# Fitting a helical minibinder to an Aha1-like domain

The chemical problem at this site is how to cover a greasy patch while accommodating the polar groups around it. Methionines, an isoleucine and a phenylalanine lie beside exposed loop backbone and several acidic side chains. The target is an Activator of Hsp90 ATPase homologue 1/2-like C-terminal domain-containing protein, and the binder is a 63-residue minibinder that meets it with helices 2 and 3.

Target sequence: MTGTREGIDLTRVLDAPQQRVFAAWTSPEDFAAWYGGEADVPLDRVAMDVRPGGSWRLVIVMPGVEMPFHGVYREVSEPDGLVFTLKDGSAPEDAEGETVTVTFSDLGDGTTELAFQQRGGHLTPEQYAAAEDGWEAFFDALAARLATHP

Starting binder: SFDIEKFFEEFREKLEKAKSKEEIYELFEEFYEKLKEEEPEEAEFALKKMLALFNEAIKRLRQ

Folding the sequences together gives this model.
């Protein structure tokens, strides 16, 4: 009846130049502003060492709970894309976590195509569907950030 | 036993009726406290879905 989902694939056209989109994913001030969607991500708790082998971490703060996220950059190809790992509080401590691959393609008209992939096989199909909804909300916030902070 | 699907259904329904960000924040806290009490080992994963519903509600309120 239902198919098995083993990851997330999303595409979004963003009204910003490629370099600005890359900065939004690699600048702590920008990343904290959109990661988590409408939820609070305190900038003073963000750490990002944007280079192959560098780590990143942040926390989404909700009423009564904190949601930590962290990972390691595998590839940093400015301004074309990133590959990094993603772990949250549900991942086993010694697991690699999910792998995120994101590419930014200059469309030639001042806009950029974001192509997002998450893989790892550690989530159930329902968990991937929920995570996909989460990323859609984050990308709405990303688009809003780019519109107000060109 | 605890029915996680009914939990999310109830959460979503109350969020859809919320009229302010303050109310949405209060609902999030109320439901998360219930989740921790009923299913502490599943709470962290369920939290991601709760966040997605929270974001949807805030976005809807602003539209």
């Amino acid at each position: 009846m239902t198919g098995t989902r083993e990851g997330i694939d999303l595409t979004r056209v963003l009204d910003a130049p490629q370099q600005r989109v890359f900065a939004a994913w690699t600048s702590p001030e920008d990343f904290a502003a959109w990661y988590g969607g409408e939820a609070d991500v305190p900038l003073d708790r963000v750490a990002m060492d944007v280079r192959p082998g560098g780590s990143w971490r942040l926390v989404i703060v909700m009423p009564g709970v904190e949601m930590p996220f962290h990972g390691v950059y595998r590839e940093v190809s400015e301004p074309d894309g990133l590959v990094f790992t993603l772990k949250d509080g549900s991942a086993p401590e010694d697991a690699e976590g999910e792998t995120v691959t994101v590419t930014f393609s200059d469309l030639g008209d001042g806009t950029t195509e974001l192509a997002f992939q998450q893989r790892g096989g550690h989530l159930t199909p329902e968990q991937y569907a929920a995570a996909e909804d989460g990323w859609e909300a984050f990308f709405d916030a990303l688009a809003a950030r780019l519109a107000t902070h060109p | 036993s605890f029915d996680i699907e009914k939990f999310f259904e109830e959460f979503r329904e109350k969020l859809e009726k919320a009229k302010s960000k303050e109310e949405i924040y209060e609902l999030f806290e109320e439901f998360y406290e219930k989740l921790k009490e009923e299913e502490p080992e599943e709470a962290e994963f369920a939290l991601k879905k709760m966040l997605a519903l929270f974001n949807e509600a805030i976005k809807r309120l602003r539209q």

Every structure and binding outcome here is computed, not measured. Each round edits the current lead, meaning the best design so far, and only improvements are carried forward.

## The target's glycine loop and hairpin turn

Round 1 tries N55Y on helix 3. The binder's Asn55 hydrogen-bonds to the backbone of target Gly36 and Glu38 and rests against Gly37 and Ala137. N55Y is predicted to weaken binding greatly. No reliable bound arrangement emerges, so there are no new contacts to interpret. A plausible inference is that a compact amide fits against this loop where a bulky ring cannot.

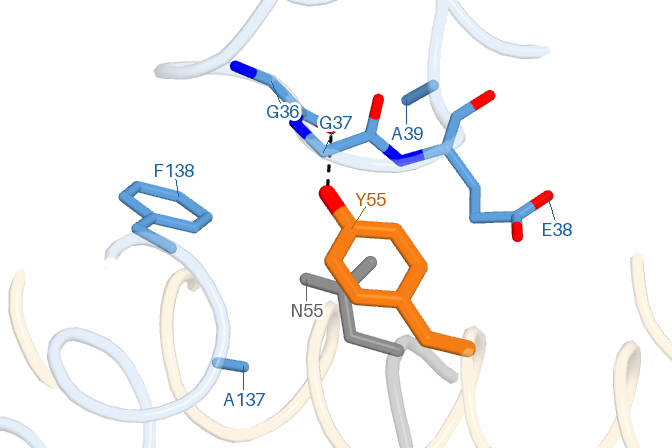
N55Y near target Gly36, Gly37, Glu38 and Ala137, with the old side chain gray, the new one orange and target residues blue. Each close-up shows one of several predicted models, with close polar atoms joined by dashes; the description keeps to bonds found in a majority of the models.

Round 2 is F28N on helix 2, where the binder's Phe28 lies against target Met62 and Pro63 at the hairpin turn. With F28N, the model suggests, the binder may well bind less avidly. Asn28 only grazes those residues, probably because a short polar side chain cannot replace the ring's broad nonpolar face.

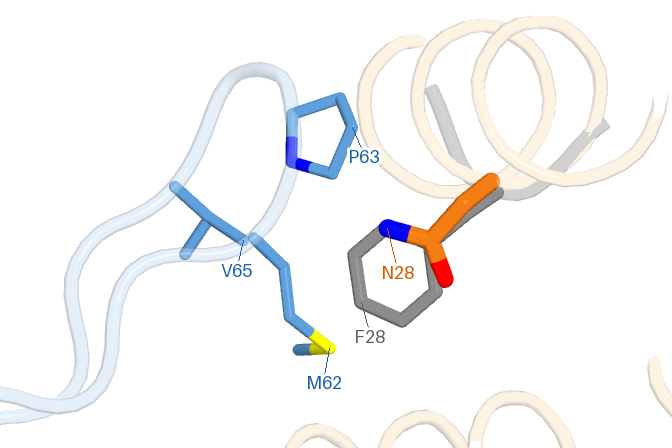
F28N beside target Met62, Pro63 and Val65.

## The binder's C-terminal end

Round 3 tests R62Y, replacing a binder arginine that forms a salt bridge with target Glu38. The edited binder is predicted to bind about as well as before. Tyr62 makes no lasting contact, which suggests that this peripheral ion pair contributes little, as is common when water competes for both charges.

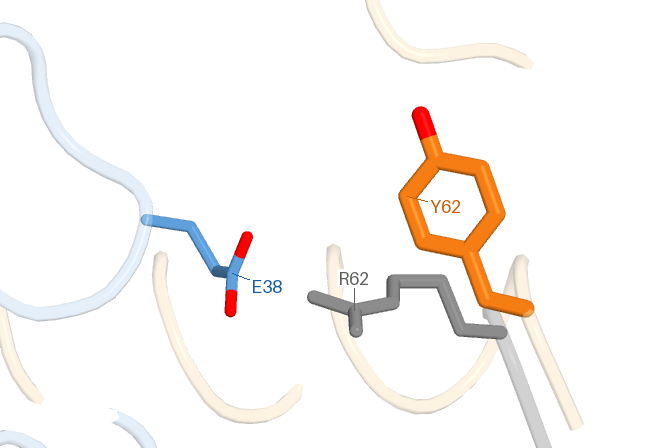
R62Y with target Glu38.

Round 4 combines I58R+R62N. The binder's Ile58 leans on target Glu38, the residue that Arg62 pairs with. Together the edits weaken predicted binding. Arg58 touches Glu38, forms a salt bridge with it and hydrogen-bonds to its backbone, while Asn62 also hydrogen-bonds to it. These polar bonds may not repay the cost of shedding water, though neither edit can be blamed individually.

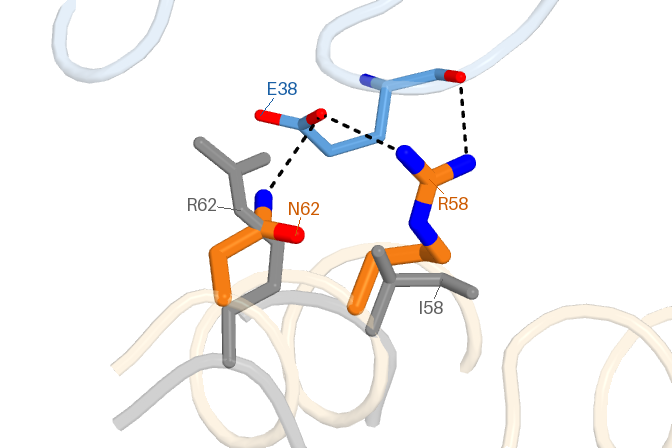
I58R+R62N around target Glu38.

## The nonpolar patch and its acidic borders

Round 5 brings E44G+L51M on helix 3. The binder's Glu44 touches target Gly89 and Ser90, and its Leu51 sits among target Ile60, Met62, Met67 and Phe138. With this pair, the binder is expected to bind less avidly. Met51 keeps the same neighbours, while Gly44 just brushes Ser90. Glycine may loosen the helix, or flexible methionine may cost more to immobilize than leucine; this round cannot separate the two.

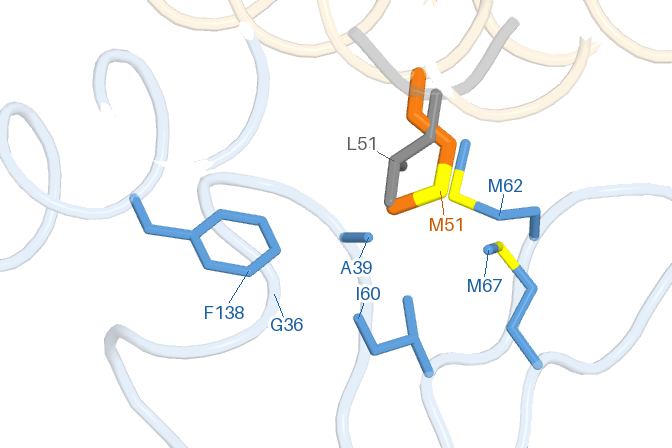
L51M among target Ile60, Met62, Met67 and Phe138.

Round 6 is K48H, at a helix 3 lysine that forms a salt bridge with target Asp88. In the model, K48H makes the binder bind much the same. His48 has only glancing contact with target Met67, Phe69, Asp88 and Ala130. Losing the ion pair at no clear cost suggests that it offers little net benefit.

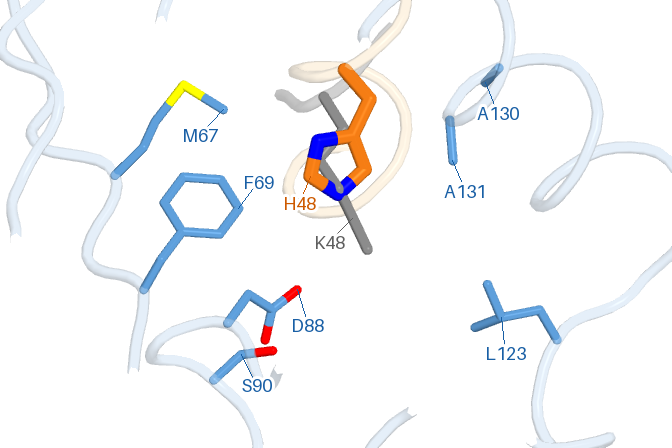
K48H near target Met67, Phe69, Asp88 and Ala130.

Round 7 tries Y25W on helix 2, where the binder's Tyr25 rests on target Pro63. Y25W weakens computed binding. Trp25 keeps Pro63 and also reaches Met62, so the contacts do not explain the loss. The larger ring may simply fit this edge less comfortably.

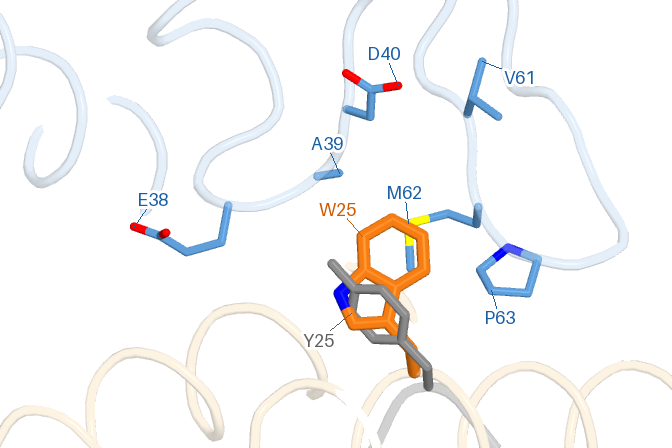
Y25W beside target Val61, Met62 and Pro63.

Round 8 tests L47Q on helix 3, where the binder's Leu47 covers target Val65 and Met67. With L47Q, the binder is predicted to hold the target less tightly. Gln47 retains Met67 but loses Val65, and a polar amide is probably a poor partner for this greasy strand.

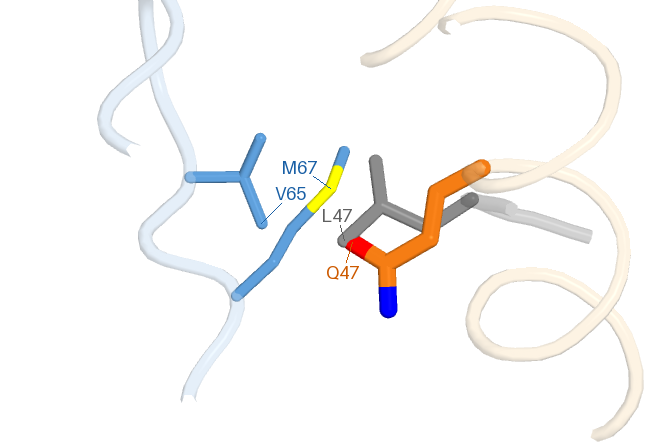
L47Q against target Val65 and Met67.

Round 9 places L47R at the same leucine over target Val65 and Met67. This edit makes the modelled binder bind worse. Arg47 touches Met67 and gains a salt bridge to target Asp88, but loses Val65, and the binder's Glu44 leaves target Gly89. Both replacements at position 47 give up Val65, suggesting that nonpolar coverage is worth more here than an added ion pair.

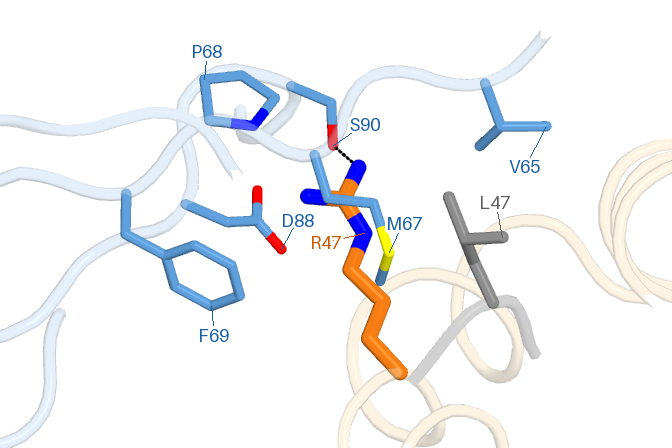
L47R with target Val65, Met67 and Asp88.

Round 10 is I58Y, changing the binder isoleucine that lies against target Glu38. I58Y is expected to weaken binding. Tyr58 still touches Glu38, but the binder's Phe54 no longer does, while its Tyr25 picks up target Met62. Taken with the earlier arginine, this hints that larger side chains fit poorly at position 58.

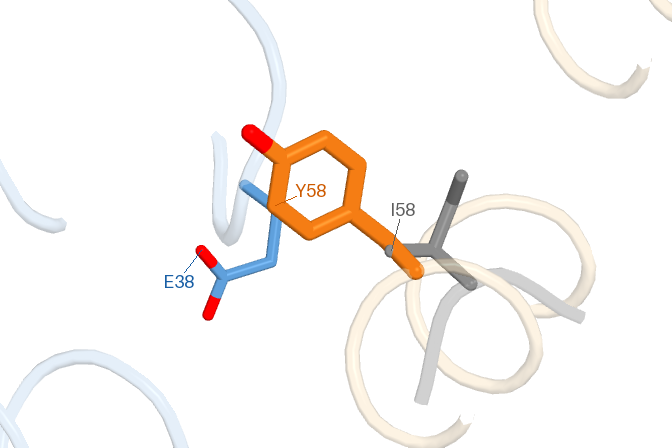
I58Y next to target Glu38.

## The start of helix 3 and the flanking contacts

Round 11 tries A43R early in helix 3, where the binder's Ala43 has no persistent target contact. With A43R, the prediction is that the binder may well bind more avidly, and this becomes the current lead. Arg43 makes no stable contact either. The binder's Glu44 leaves target Gly89 and Ser90 and approaches the like-charged Asp88, so direct contacts do not explain the gain. Extra positive charge near an acidic surface is one possibility.

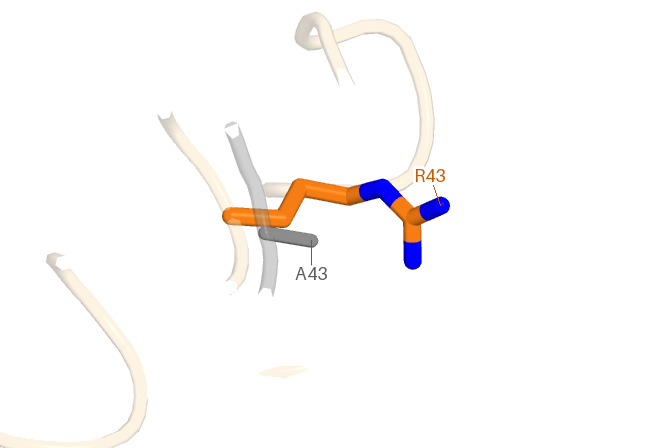
A43R on the binder, with no target residue close enough to be drawn.

Round 12 tests Y25F on the A43R lead, removing the hydroxyl from the binder ring that rests on target Pro63. Y25F makes the binder bind worse in the prediction. Phe25 keeps Pro63, and the binder's Glu44 moves from target Asp88 back to Gly89 and Ser90. No lost hydrogen bond accounts for this, so the preference for tyrosine over both other aromatics remains unexplained.

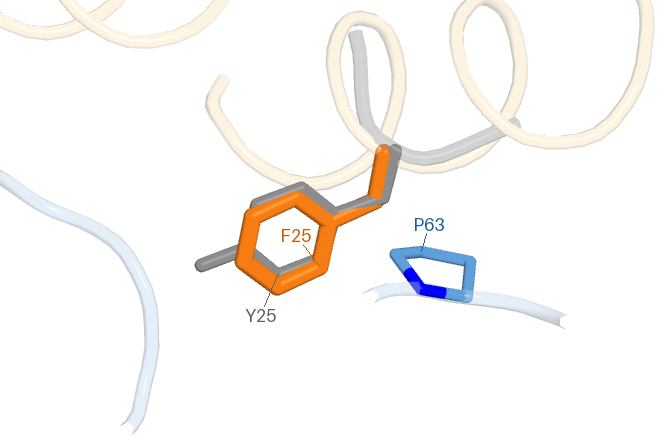
Y25F against target Pro63.

Round 13 is E29D on helix 2, where the binder's Glu29 also touches target Pro63. E29D leaves predicted binding essentially unchanged and is not kept. Asp29 preserves both charge and contact, so side-chain length seems to matter little here.

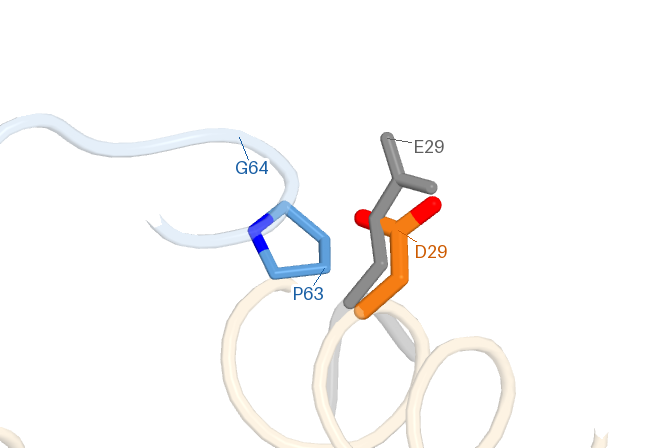
E29D beside target Pro63 and Gly64.

Round 14 applies N55Y to the A43R lead, replacing the binder amide that bonds to the backbone of the target's glycine loop. With N55Y, the binder is expected to bind far less avidly. Tyr55 hydrogen-bonds to the backbone of target Gly36 and contacts Gly36, Gly37, Ala137 and Phe138, but the Glu38 backbone bond is gone. The binder also shifts, bringing its Glu5 near the like-charged target Glu126. The ring apparently cannot fit without displacing the binder.

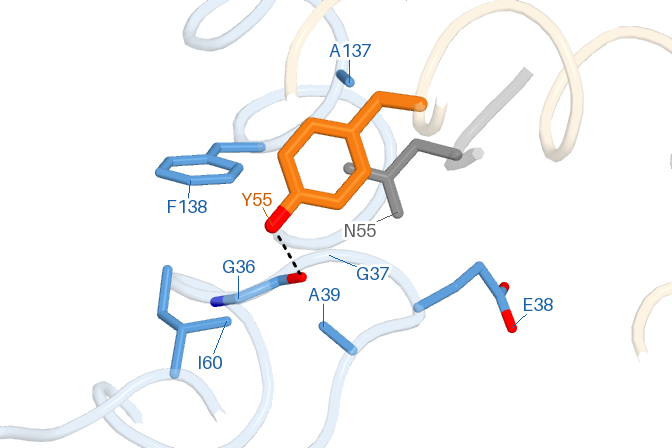
N55Y among target Gly36, Gly37, Glu38, Ala137 and Phe138.

## Along the target's helix and hairpin

Round 15 tries K48M, where the binder's Lys48 lies against target Asp88 and forms a salt bridge with it. K48M makes the binder bind better in the model and joins A43R in the current lead. Met48 settles against Ala131, Gly134, Trp135 and Phe138 on the target's helix. A flexible, uncharged chain probably suits this nonpolar surface in a way that neither lysine nor histidine does.

The binder repositions as well. Its Tyr25 gains target Met62 and its Phe28 gains Val65 and Met67. Meanwhile its Glu29 leaves Pro63, its Leu47 leaves Val65, and its Glu44 moves away from Asp88. Some of the benefit may come from this new seating.

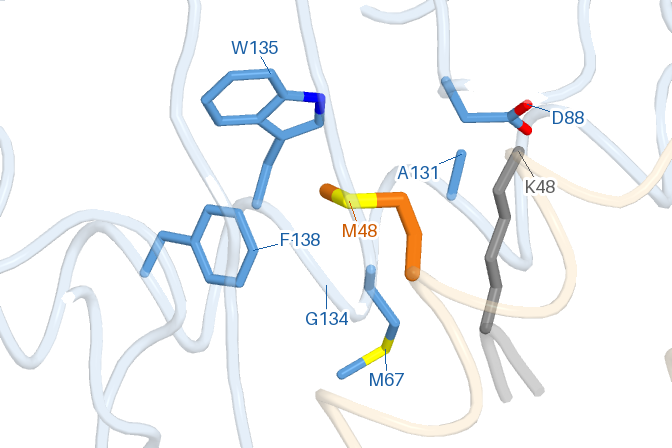
K48M with target Asp88, Ala131, Gly134, Trp135 and Phe138.

Round 16 tests K49L next door. In the current lead, Lys49 touches target Ala130 and Asp133 and forms a salt bridge with the latter. K49L sharply weakens predicted binding. Leu49 keeps only Ala130, and the binder's Glu44 again nears target Asp88. On helix 2, Tyr25 loses target Met62, Glu29 loses Val65, and Tyr32 loses a hydrogen bond to the Glu66 backbone. The ion pair with Asp133 likely helps hold the whole binder in register.

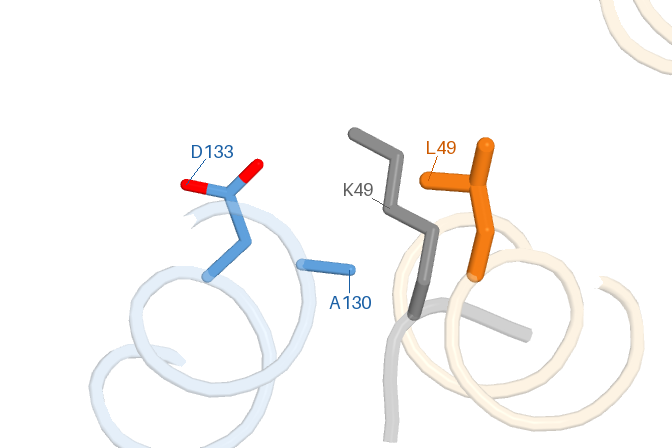
K49L beside target Ala130 and Asp133.

Round 17 combines E42G+F45A. The binder's Glu42, in the loop before helix 3, has no regular target partner, while its Phe45 contacts target Leu123 and Gln127. With E42G+F45A, the binder is predicted to bind more avidly, and both edits enter the current lead.

Gly42 skims Leu123 and Gln127, Ala45 keeps Gln127, and the backbone of binder Glu41 gains a hydrogen bond to Gln127. The binder's Glu44 leaves target Leu86 and comes close to Asp88. A more flexible loop and a smaller side chain may allow a closer approach, but neither edit is tested alone.

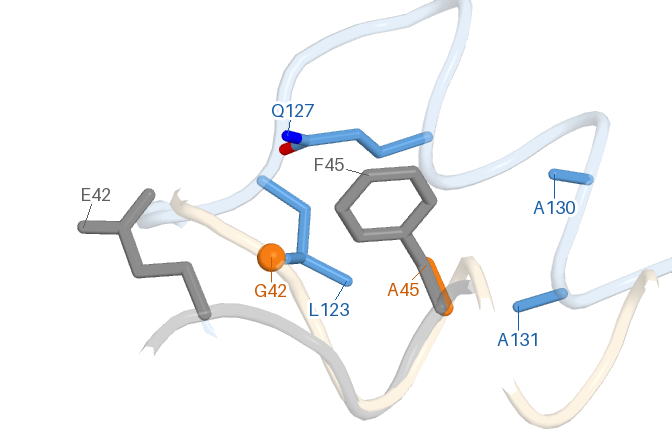
E42G+F45A near target Leu123, Gln127, Ala130 and Ala131.

Round 18 is E29K, reversing the charge of a binder residue that now lies against target Gly64 and Val65. The modelled binder binds about the same, so the current lead keeps Glu29. Lys29 touches the same residues. Together with the aspartate result, this suggests that the contact depends little on charge or length.

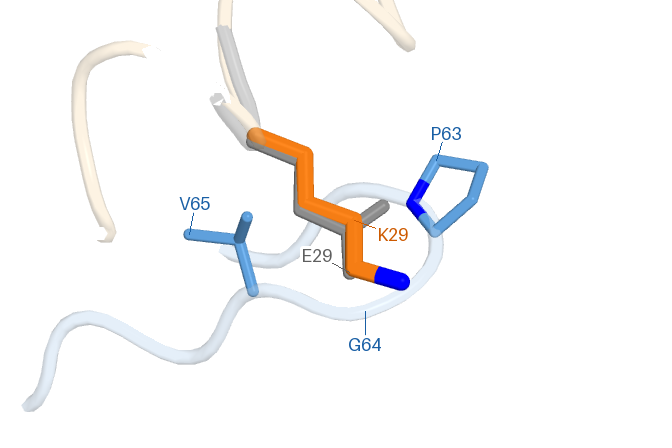
E29K alongside target Pro63, Gly64 and Val65.

## What this target wants from a binder

The best design carries A43R+K48M+E42G+F45A. It is predicted to bind far better than the starting binder, and its interface is modelled with confidence.

Final binder: SFDIEKFFEEFREKLEKAKSKEEIYELFEEFYEKLKEEEPEGREAALMKMLALFNEAIKRLRQ

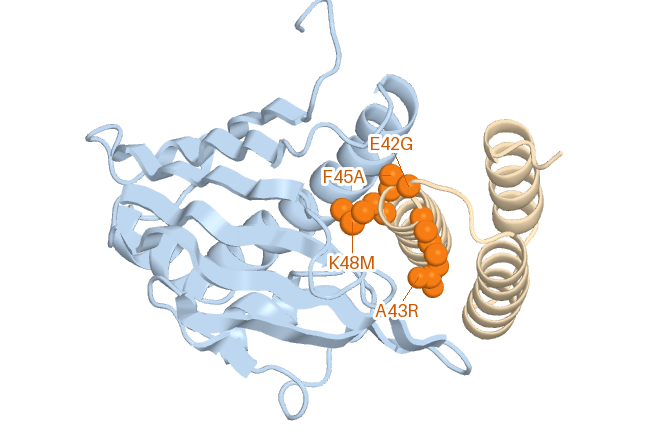
The final complex, with the target pale blue, the binder pale orange and the side chains that differ from the start as orange spheres.

The predictions favor a nonpolar centre. The binder's Met48 lies against the target's helix, Leu51 against target Ile60 and Phe138, and Leu47 against Met67. Binder aromatics cover the hairpin: Phe28 fares better than asparagine, and Tyr25 better than tryptophan or phenylalanine. The binder's Tyr32 and Phe54 also make contact but are untested.

Around that centre, they favor particular polar partners, above all the binder's compact Asn55 against the glycine loop backbone and its positive Lys49 against target Asp133. They also favor binder Arg43, which in the final model forms a salt bridge with target Asp88 and a hydrogen bond with Ser90, and the small Gly42 and Ala45, taken together, near target Gln127. Binder positions 29 and 62 tolerate the single edits tried.

The predictions argue against tyrosine at binder positions 55 and 58, polar replacements at 28 and 47, and trading the charge at 49 for leucine. They also favor judging each salt bridge by its surroundings: a nonpolar replacement improves modelled binding at Lys48 and severely weakens it at neighbouring Lys49.